# Tuning a minibinder against a DUF3305 protein

The binder covers a mixed surface of helices, strands and loops on a DUF3305 domain-containing protein from Thiotrichales, where aromatic and aliphatic side chains lie among polar ones. All structures and effects here come from computation, not from experiment.

Target sequence: MSTHHPETLPQALPIAAILEKRPSISRWADAYWTATGVIVGERSEPNATLLHTSNGIAQYLYPGLTARLHLDECESYYHNLKAPYPSGYIVASLAADGTPTPYHFTLSFDEANSYLQGSAQVYPVPLPPELYCWVEAYVLEHYAPELRKKRRLTDINDKGH

Starting 63-residue minibinder: MEEEYIKLFIKSYKEAKKHYGDDGTDSYALMSVYVELSRKFDINSPEGQKVIKNFKKYLKELQ

Co-folded model of the target and the binder:
């Protein structure tokens, strides 16, 4: 009995983020946070569920995020997949003590950059294979670069006014 | 260490601009640089954040 949908791509996948609280090398500096990955799947754990502690590093699970694909972002997805390090982006708000609360996840360069230019914390993470393949299939189905290509070839010496 | 960061930033930015060509937006090149730095350094450490702050300042000066 098949449990997957090879003919129809889901437009959204449940995501849990994996973040780590790390000690600063300087004893005067506060601990800091980074993101190490995401996993695909529904989770019922509360946010900030401790998974593992080793060598002063505490690893936490943050379920409750969604990876969502949109037709008008396919160009951004395409370029992300072609980049040297294809990535997802966890977006978080920071408490006064620096503790993050992830609230959004995106695969779009454009969307991630808009958050990065603002006050949110943006954590890039590697794409697990399931997520990479899902985005790639979506882009292949919905994005035709030869038909949607836009070019500016006539004005190389733009004066920048 | 700052010299290494500067060299990596310049190299990554030039490669990203070539990769995306004239039709790419600055957001694609800049996000690619941000990601590359995140893969080569712990950008969220205090030292990494100094590099990111200078990168963000540089970005604002380019516009």

The binder's second helix supplies much of the interface, lying across target H79, Y85, Y89, F109 and L116, and the following loop reaches target Y32. Every swap is in the binder, and each design is built on and compared with the incumbent, the best design so far.

## 1. Y5K + I52V

Neither Y5 in helix 1 nor I52 in helix 3 has a steady target contact. The binder carrying both swaps is predicted to outperform the start and becomes the incumbent. The new residues also stay off the target, though binder S27 gains a hydrogen bond to target N113. The benefit is presumably indirect and cannot be assigned to either swap.

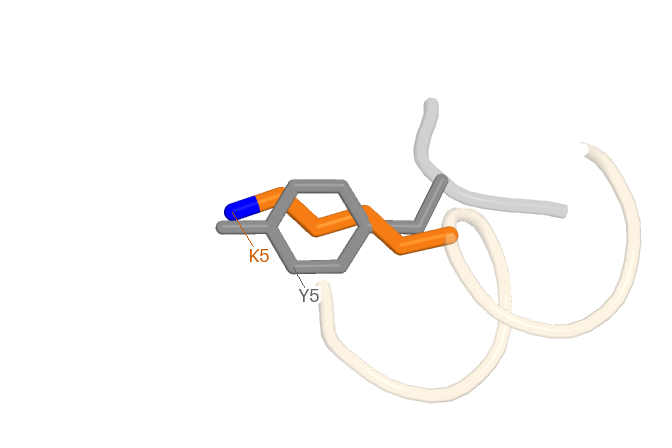
Y5K, with the old side chain gray and the new one orange; target residues, blue in close-ups, are too distant to be drawn. The close-ups each come from a single predicted structure, whose polar contacts are dashed; a bond that most other predictions lack is treated as absent in the text.

## 2. Y28H + Q49V

Y28 in helix 2 rests against target S76, H79 and F109, while binder Q49 in helix 3 grazes target Q121. What this pair does to predicted binding is weaken it. Binder H28 hydrogen-bonds to target D110 but leaves S76, and the valine makes no lasting contact. The new bond may not repay the lost packing.

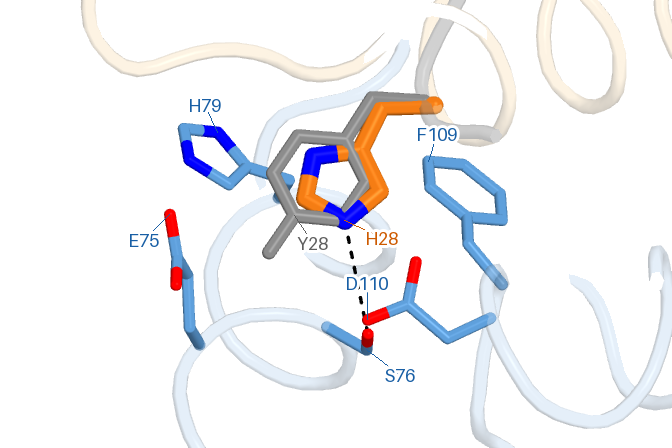
Y28H beside target E75, S76, H79, F109 and D110.

## 3. Y20V + S38T + R39K

Y20 in helix 1 leans on target H79. In binder helix 2, S38 brushes target P124 and R39 lies against target Y85. In silico, these swaps should lower affinity sharply. Threonine meets target P124 and lysine keeps Y85, but valine no longer reaches H79. Losing the aromatic ring or arginine's broad, flat tip could each be costly.

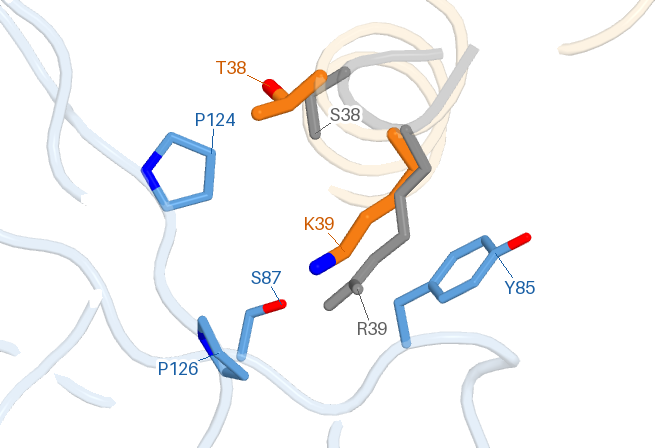
R39K and S38T with target Y85, S87, P124 and P126.

## 4. Y28A + N44K

Y28 covers target S76, H79 and F109. N44, in the binder's loop, hydrogen-bonds to target T34 and Q121 and touches Y123. Introduced together, the swaps impair modelled binding. Lysine stays engaged with the target strands, but alanine loses the whole patch, and binder K56 lets go of target L116. Removing the ring is a plausible cause, though it is not isolated.

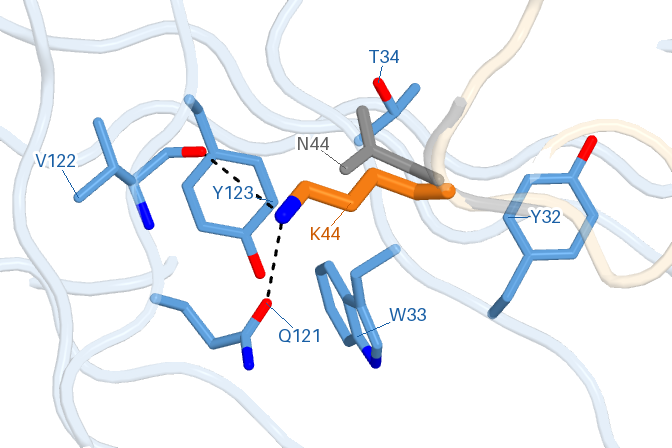
N44K among target T34, Q121, V122 and Y123.

## 5. S32K + S45Y

Binder S32 in helix 2 skims target P84 and F109, and binder S45 in the loop contacts target Y32. Predicted affinity for this variant is lower than the incumbent's. Lysine finds no steady partner, tyrosine settles on target T34, Y123 and P124, and the binder shifts, separating its N44 from target T34. The loop may be unable to fit a large ring without moving.

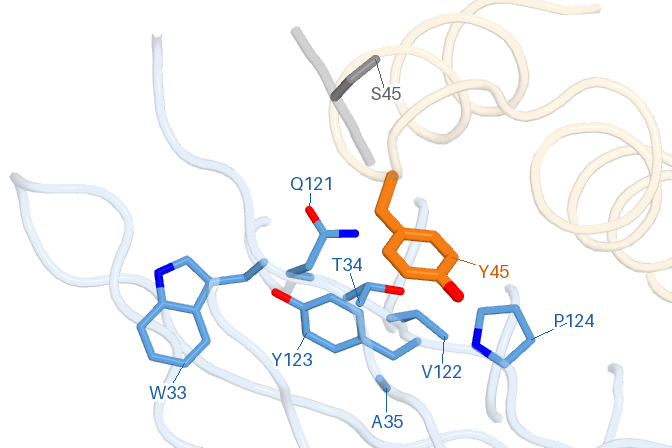
S45Y near target T34, Y123 and P124, with the old binder laid onto the new pose.

## 6. Y28H

Here the tyrosine lying against target S76, H79 and F109 is replaced on its own. The result is a predicted affinity loss. Histidine keeps target F109 and bonds to D110 but gives up S76 and H79, while binder T25 and S27 lose hydrogen bonds to target D110 and N113, respectively. In this background, the smaller ring seems to sacrifice packing and unsettle its neighbours.

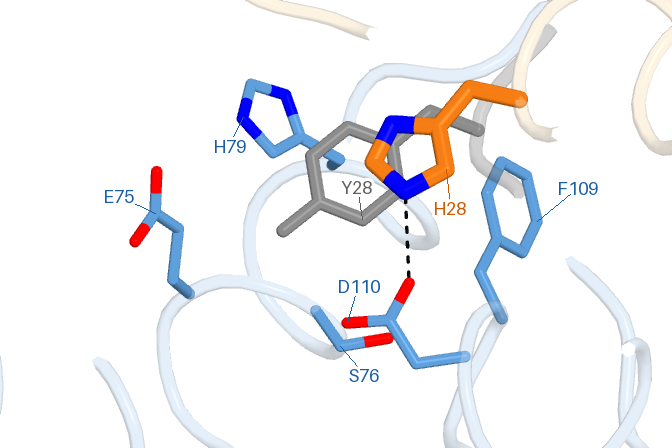
Y28H with target S76, H79, F109 and D110.

## 7. Y28F + S38N + S45F

The outgoing tyrosine sits on target S76, H79 and F109, while the serines graze target P124 and contact Y32, respectively. This binder is predicted to underperform the incumbent. Binder F28 preserves the packing and adds target E75, but the asparagine is unengaged. Binder F45 moves to target Y123 and P124, and the pose shifts. The resemblance to design 5 casts suspicion on bulk at position 45.

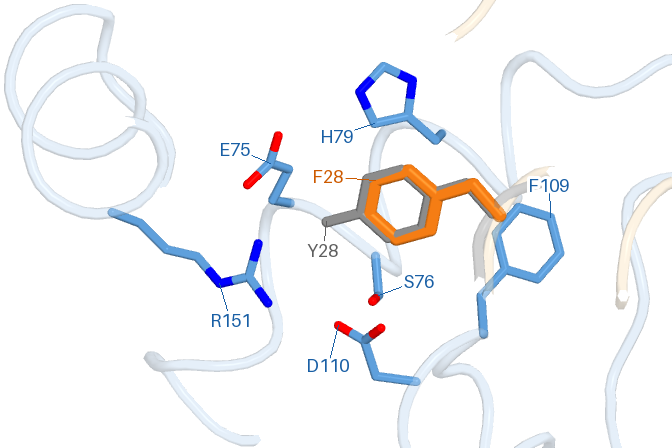
Y28F against target E75, S76, H79 and F109.

## 8. D42P

D42, in the loop after helix 2, touches and hydrogen-bonds to target Y32. The swap's computed effect is to strengthen binding, making this the new incumbent. Proline stays against target Y32, and binder Y34 gains packing on target V122, although binder N44 leaves target T34. Proline restricts the backbone and sits well on aromatic faces, so it may hold the loop in a useful shape.

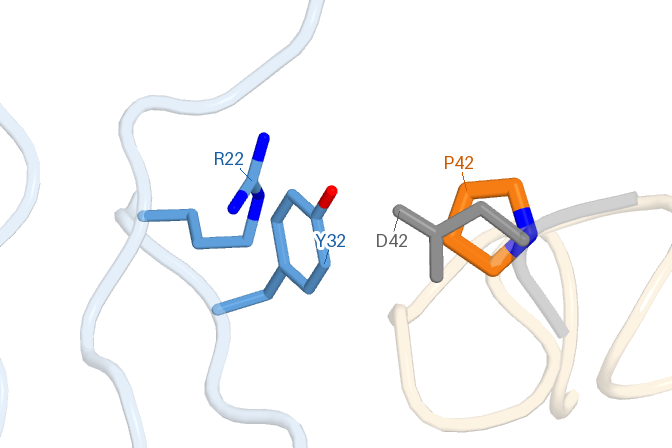
D42P beside target R22 and Y32.

## 9. P42Q

The newly installed P42 rests on target Y32. In silico, glutamine here should lower affinity. It only brushes target R22, Y32 and T34, and binder Y34 loses its packing on target V122. Binder N44 recovers its bond to target T34, which suggests that this bond matters less than proline's shape and packing.

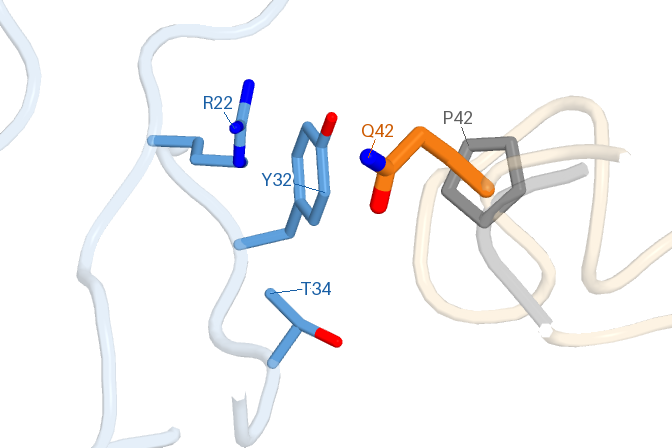
P42Q near target R22, Y32 and T34.

## 10. V35P + S38D + R39F

Along binder helix 2, V35 nestles against target Y85, S87 and Y89, S38 skims target P124, and R39 meets target Y85. Together, these swaps severely impair predicted binding. No reliable bound arrangement emerges, so new contacts cannot be read. Proline inside a helix breaks backbone hydrogen bonding, making it a reasonable suspect, but the other swaps may contribute.

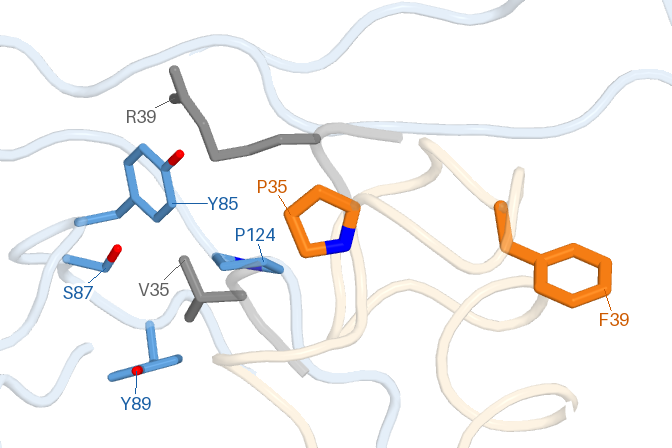
V35P and R39F laid onto the earlier design's pose, with target Y85, S87, Y89 and P124.

## 11. S38V + R39H

S38 has only a glancing contact with target P124, while R39 lies along target Y85. Predicted affinity is far lower for this variant. The new side chains reach those same partners, so local contacts do not explain the drop. Binder P42 and S45 both leave target Y32, however, and binder N44 leaves target Y123, hinting that the cost lies in a disturbed loop.

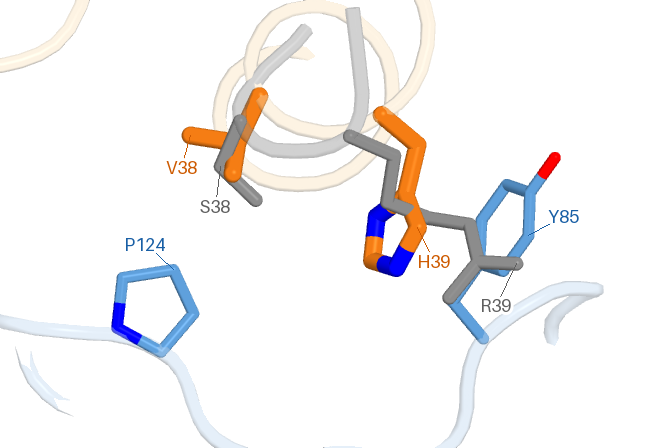
R39H and S38V with target Y85 and P124.

## 12. V35M + Q49F

V35 sits on target Y85, S87 and Y89, and Q49 now rests against target Q121. The pair gives a predicted loss of affinity. Methionine extends to target P124, V125 and P126 but abandons Y89, while phenylalanine adds target L116. A compact valine may fit better than a flexible chain with longer reach, though neither swap is tested alone.

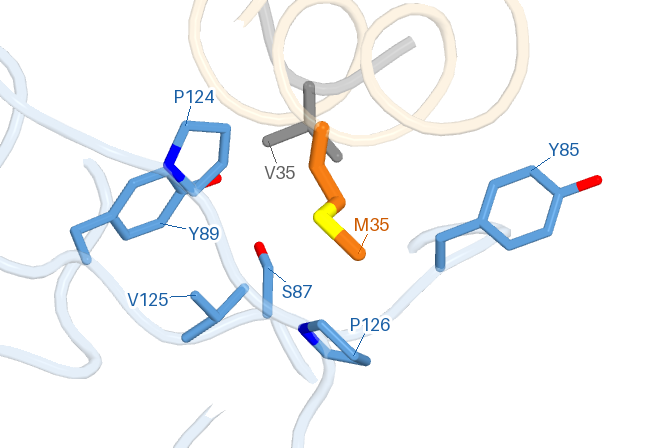
V35M among target Y85, S87, Y89, P124, V125 and P126.

## 13. M31R + K56G

M31 in helix 2 is surrounded by target Y89, F109, A112, N113 and L116. Binder K56 in helix 3 hydrogen-bonds to the backbone of target L116. This design is predicted to fall far short of the incumbent, and it cannot be placed on the target with confidence. Arginine probably puts a charge into a largely nonpolar site, while glycine removes a bonding side chain and may loosen its helix.

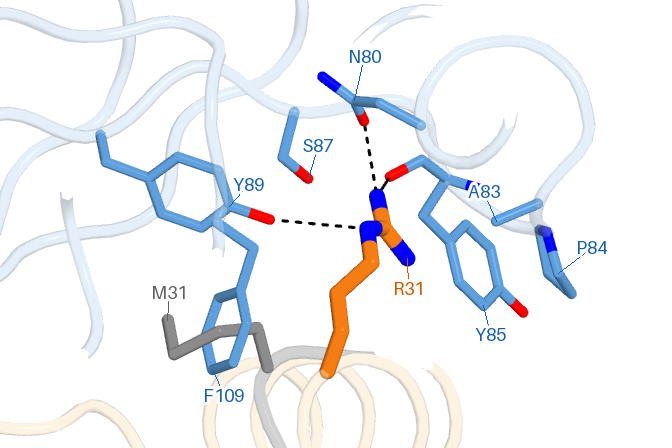
M31R with target N80, Y85, S87, Y89 and F109.

## 14. S27K + Y28W + L30I

In binder helix 2, S27 hydrogen-bonds to target D110 and N113, Y28 covers target S76, H79 and F109, and L30 grazes target N113, L116 and Q117. What these swaps do to modelled binding is weaken it. Lysine forms a salt bridge with target D110, tryptophan spreads further and bonds to H79, and isoleucine remains peripheral. These richer contacts do not explain the loss, though serine's short hydrogen bonds may be hard to replace.

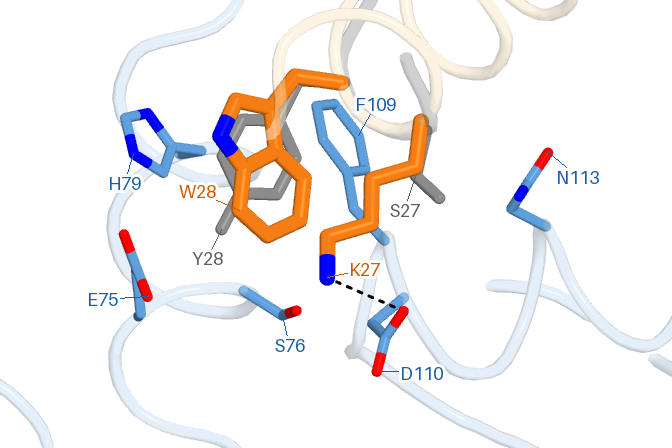
Y28W and S27K beside target H79, F109, D110 and N113.

## 15. Y20F + K56Q

In the incumbent, Y20 only skims target H79, A83 and F109, and K56 bonds to the backbone of target L116. In silico, the pair should raise affinity, and it is carried forward. Phenylalanine settles onto target H79 and F109, while glutamine keeps the backbone bond and adds Q117. Binder V52 now meets target L116, and binder K53 bonds to the target backbone at L116 and G118. Shedding the hydroxyl may let the ring seat closer, but better seating of helix 3 could matter as much.

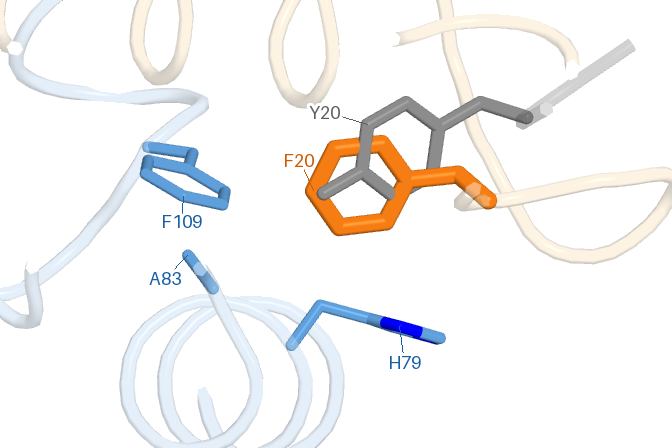
Y20F with target H79, A83 and F109.

## 16. D22T + S27K + Q56A

D22, in the loop after helix 1, has no steady partner. S27 bonds to target D110 and N113, and binder Q56 engages target L116 and Q117. When introduced, these swaps greatly impair predicted binding. Lysine again pairs with target D110 but loses N113, threonine and alanine make no stable contact, and binder F20 leaves target F109. Losing hydrogen bonds from both helix 2 and helix 3 probably compounds the damage.

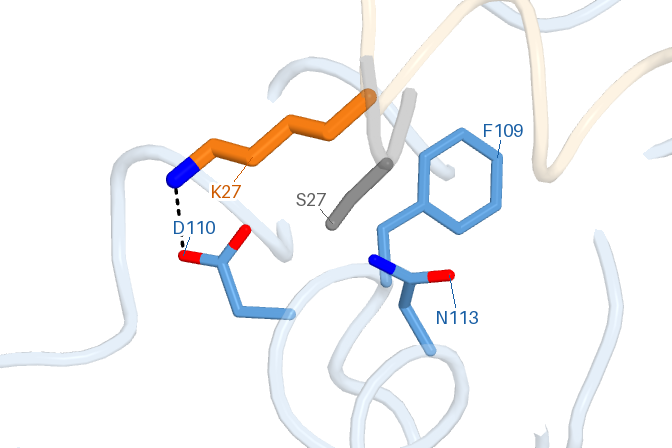
S27K near target F109, D110 and N113.

## 17. Y28H + V33A + F55V

Y28 now lies against target E75, S76, H79 and F109, while binder V33 in helix 2 and F55 in helix 3 have no steady target contact. Predicted affinity is higher, and this variant becomes the incumbent. Histidine packs against target E75, H79 and F109 and hydrogen-bonds to S76, H79 and D110. The backbone of binder D23 also bonds to target H79.

Binder A33 and V55 remain off the interface. Because Y28H loses in designs 2 and 6, its value appears to depend on context. These smaller residues, or the swaps kept in between, may position histidine to satisfy its polar groups.

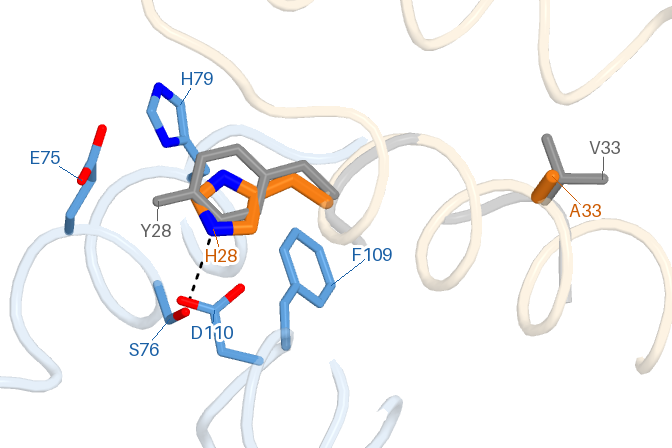
Y28H and V33A with target E75, S76, H79, F109 and D110.

## What this target wants

Design 17 is the best overall, with predicted binding far better than the start. It carries Y5K + Y20F + Y28H + V33A + D42P + I52V + F55V + K56Q.

Final sequence: MEEEKIKLFIKSYKEAKKHFGDDGTDSHALMSAYVELSRKFPINSPEGQKVVKNVQKYLKELQ

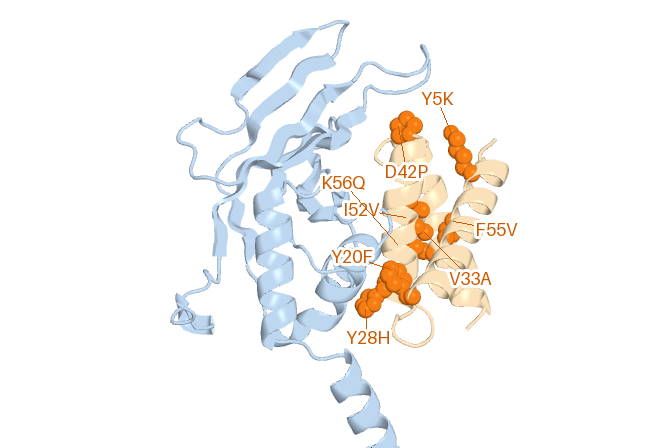
The final complex, with the target pale blue, the binder pale orange and side chains that differ from the start as orange spheres.

The predictions favor a nonpolar centre on binder helix 2: M31 among target Y89, F109 and L116, Y34 against target L116, V122 and P124, and a compact V35 on target Y89. Beside it, they favor a small hydrogen-bonding S27 facing target D110 and N113, and rings at binder positions 20 and 28 against target H79 and F109. Histidine at 28 comes out ahead only in the final combination.

At the edges, the favored binder keeps R39 on target Y85, P42 and a small S45 on target Y32, N44 along the target strand around V122, and Q56 bonded to the backbone of target L116.

The predictions disfavor charge at binder position 31, proline at 35, lysine at 27, large rings at 45, joint changes at 38 and 39, and cutting 20, 28 or 56 down to a small residue. Most of these warnings come from combined swaps, so they are firmer for the combinations than for any one position.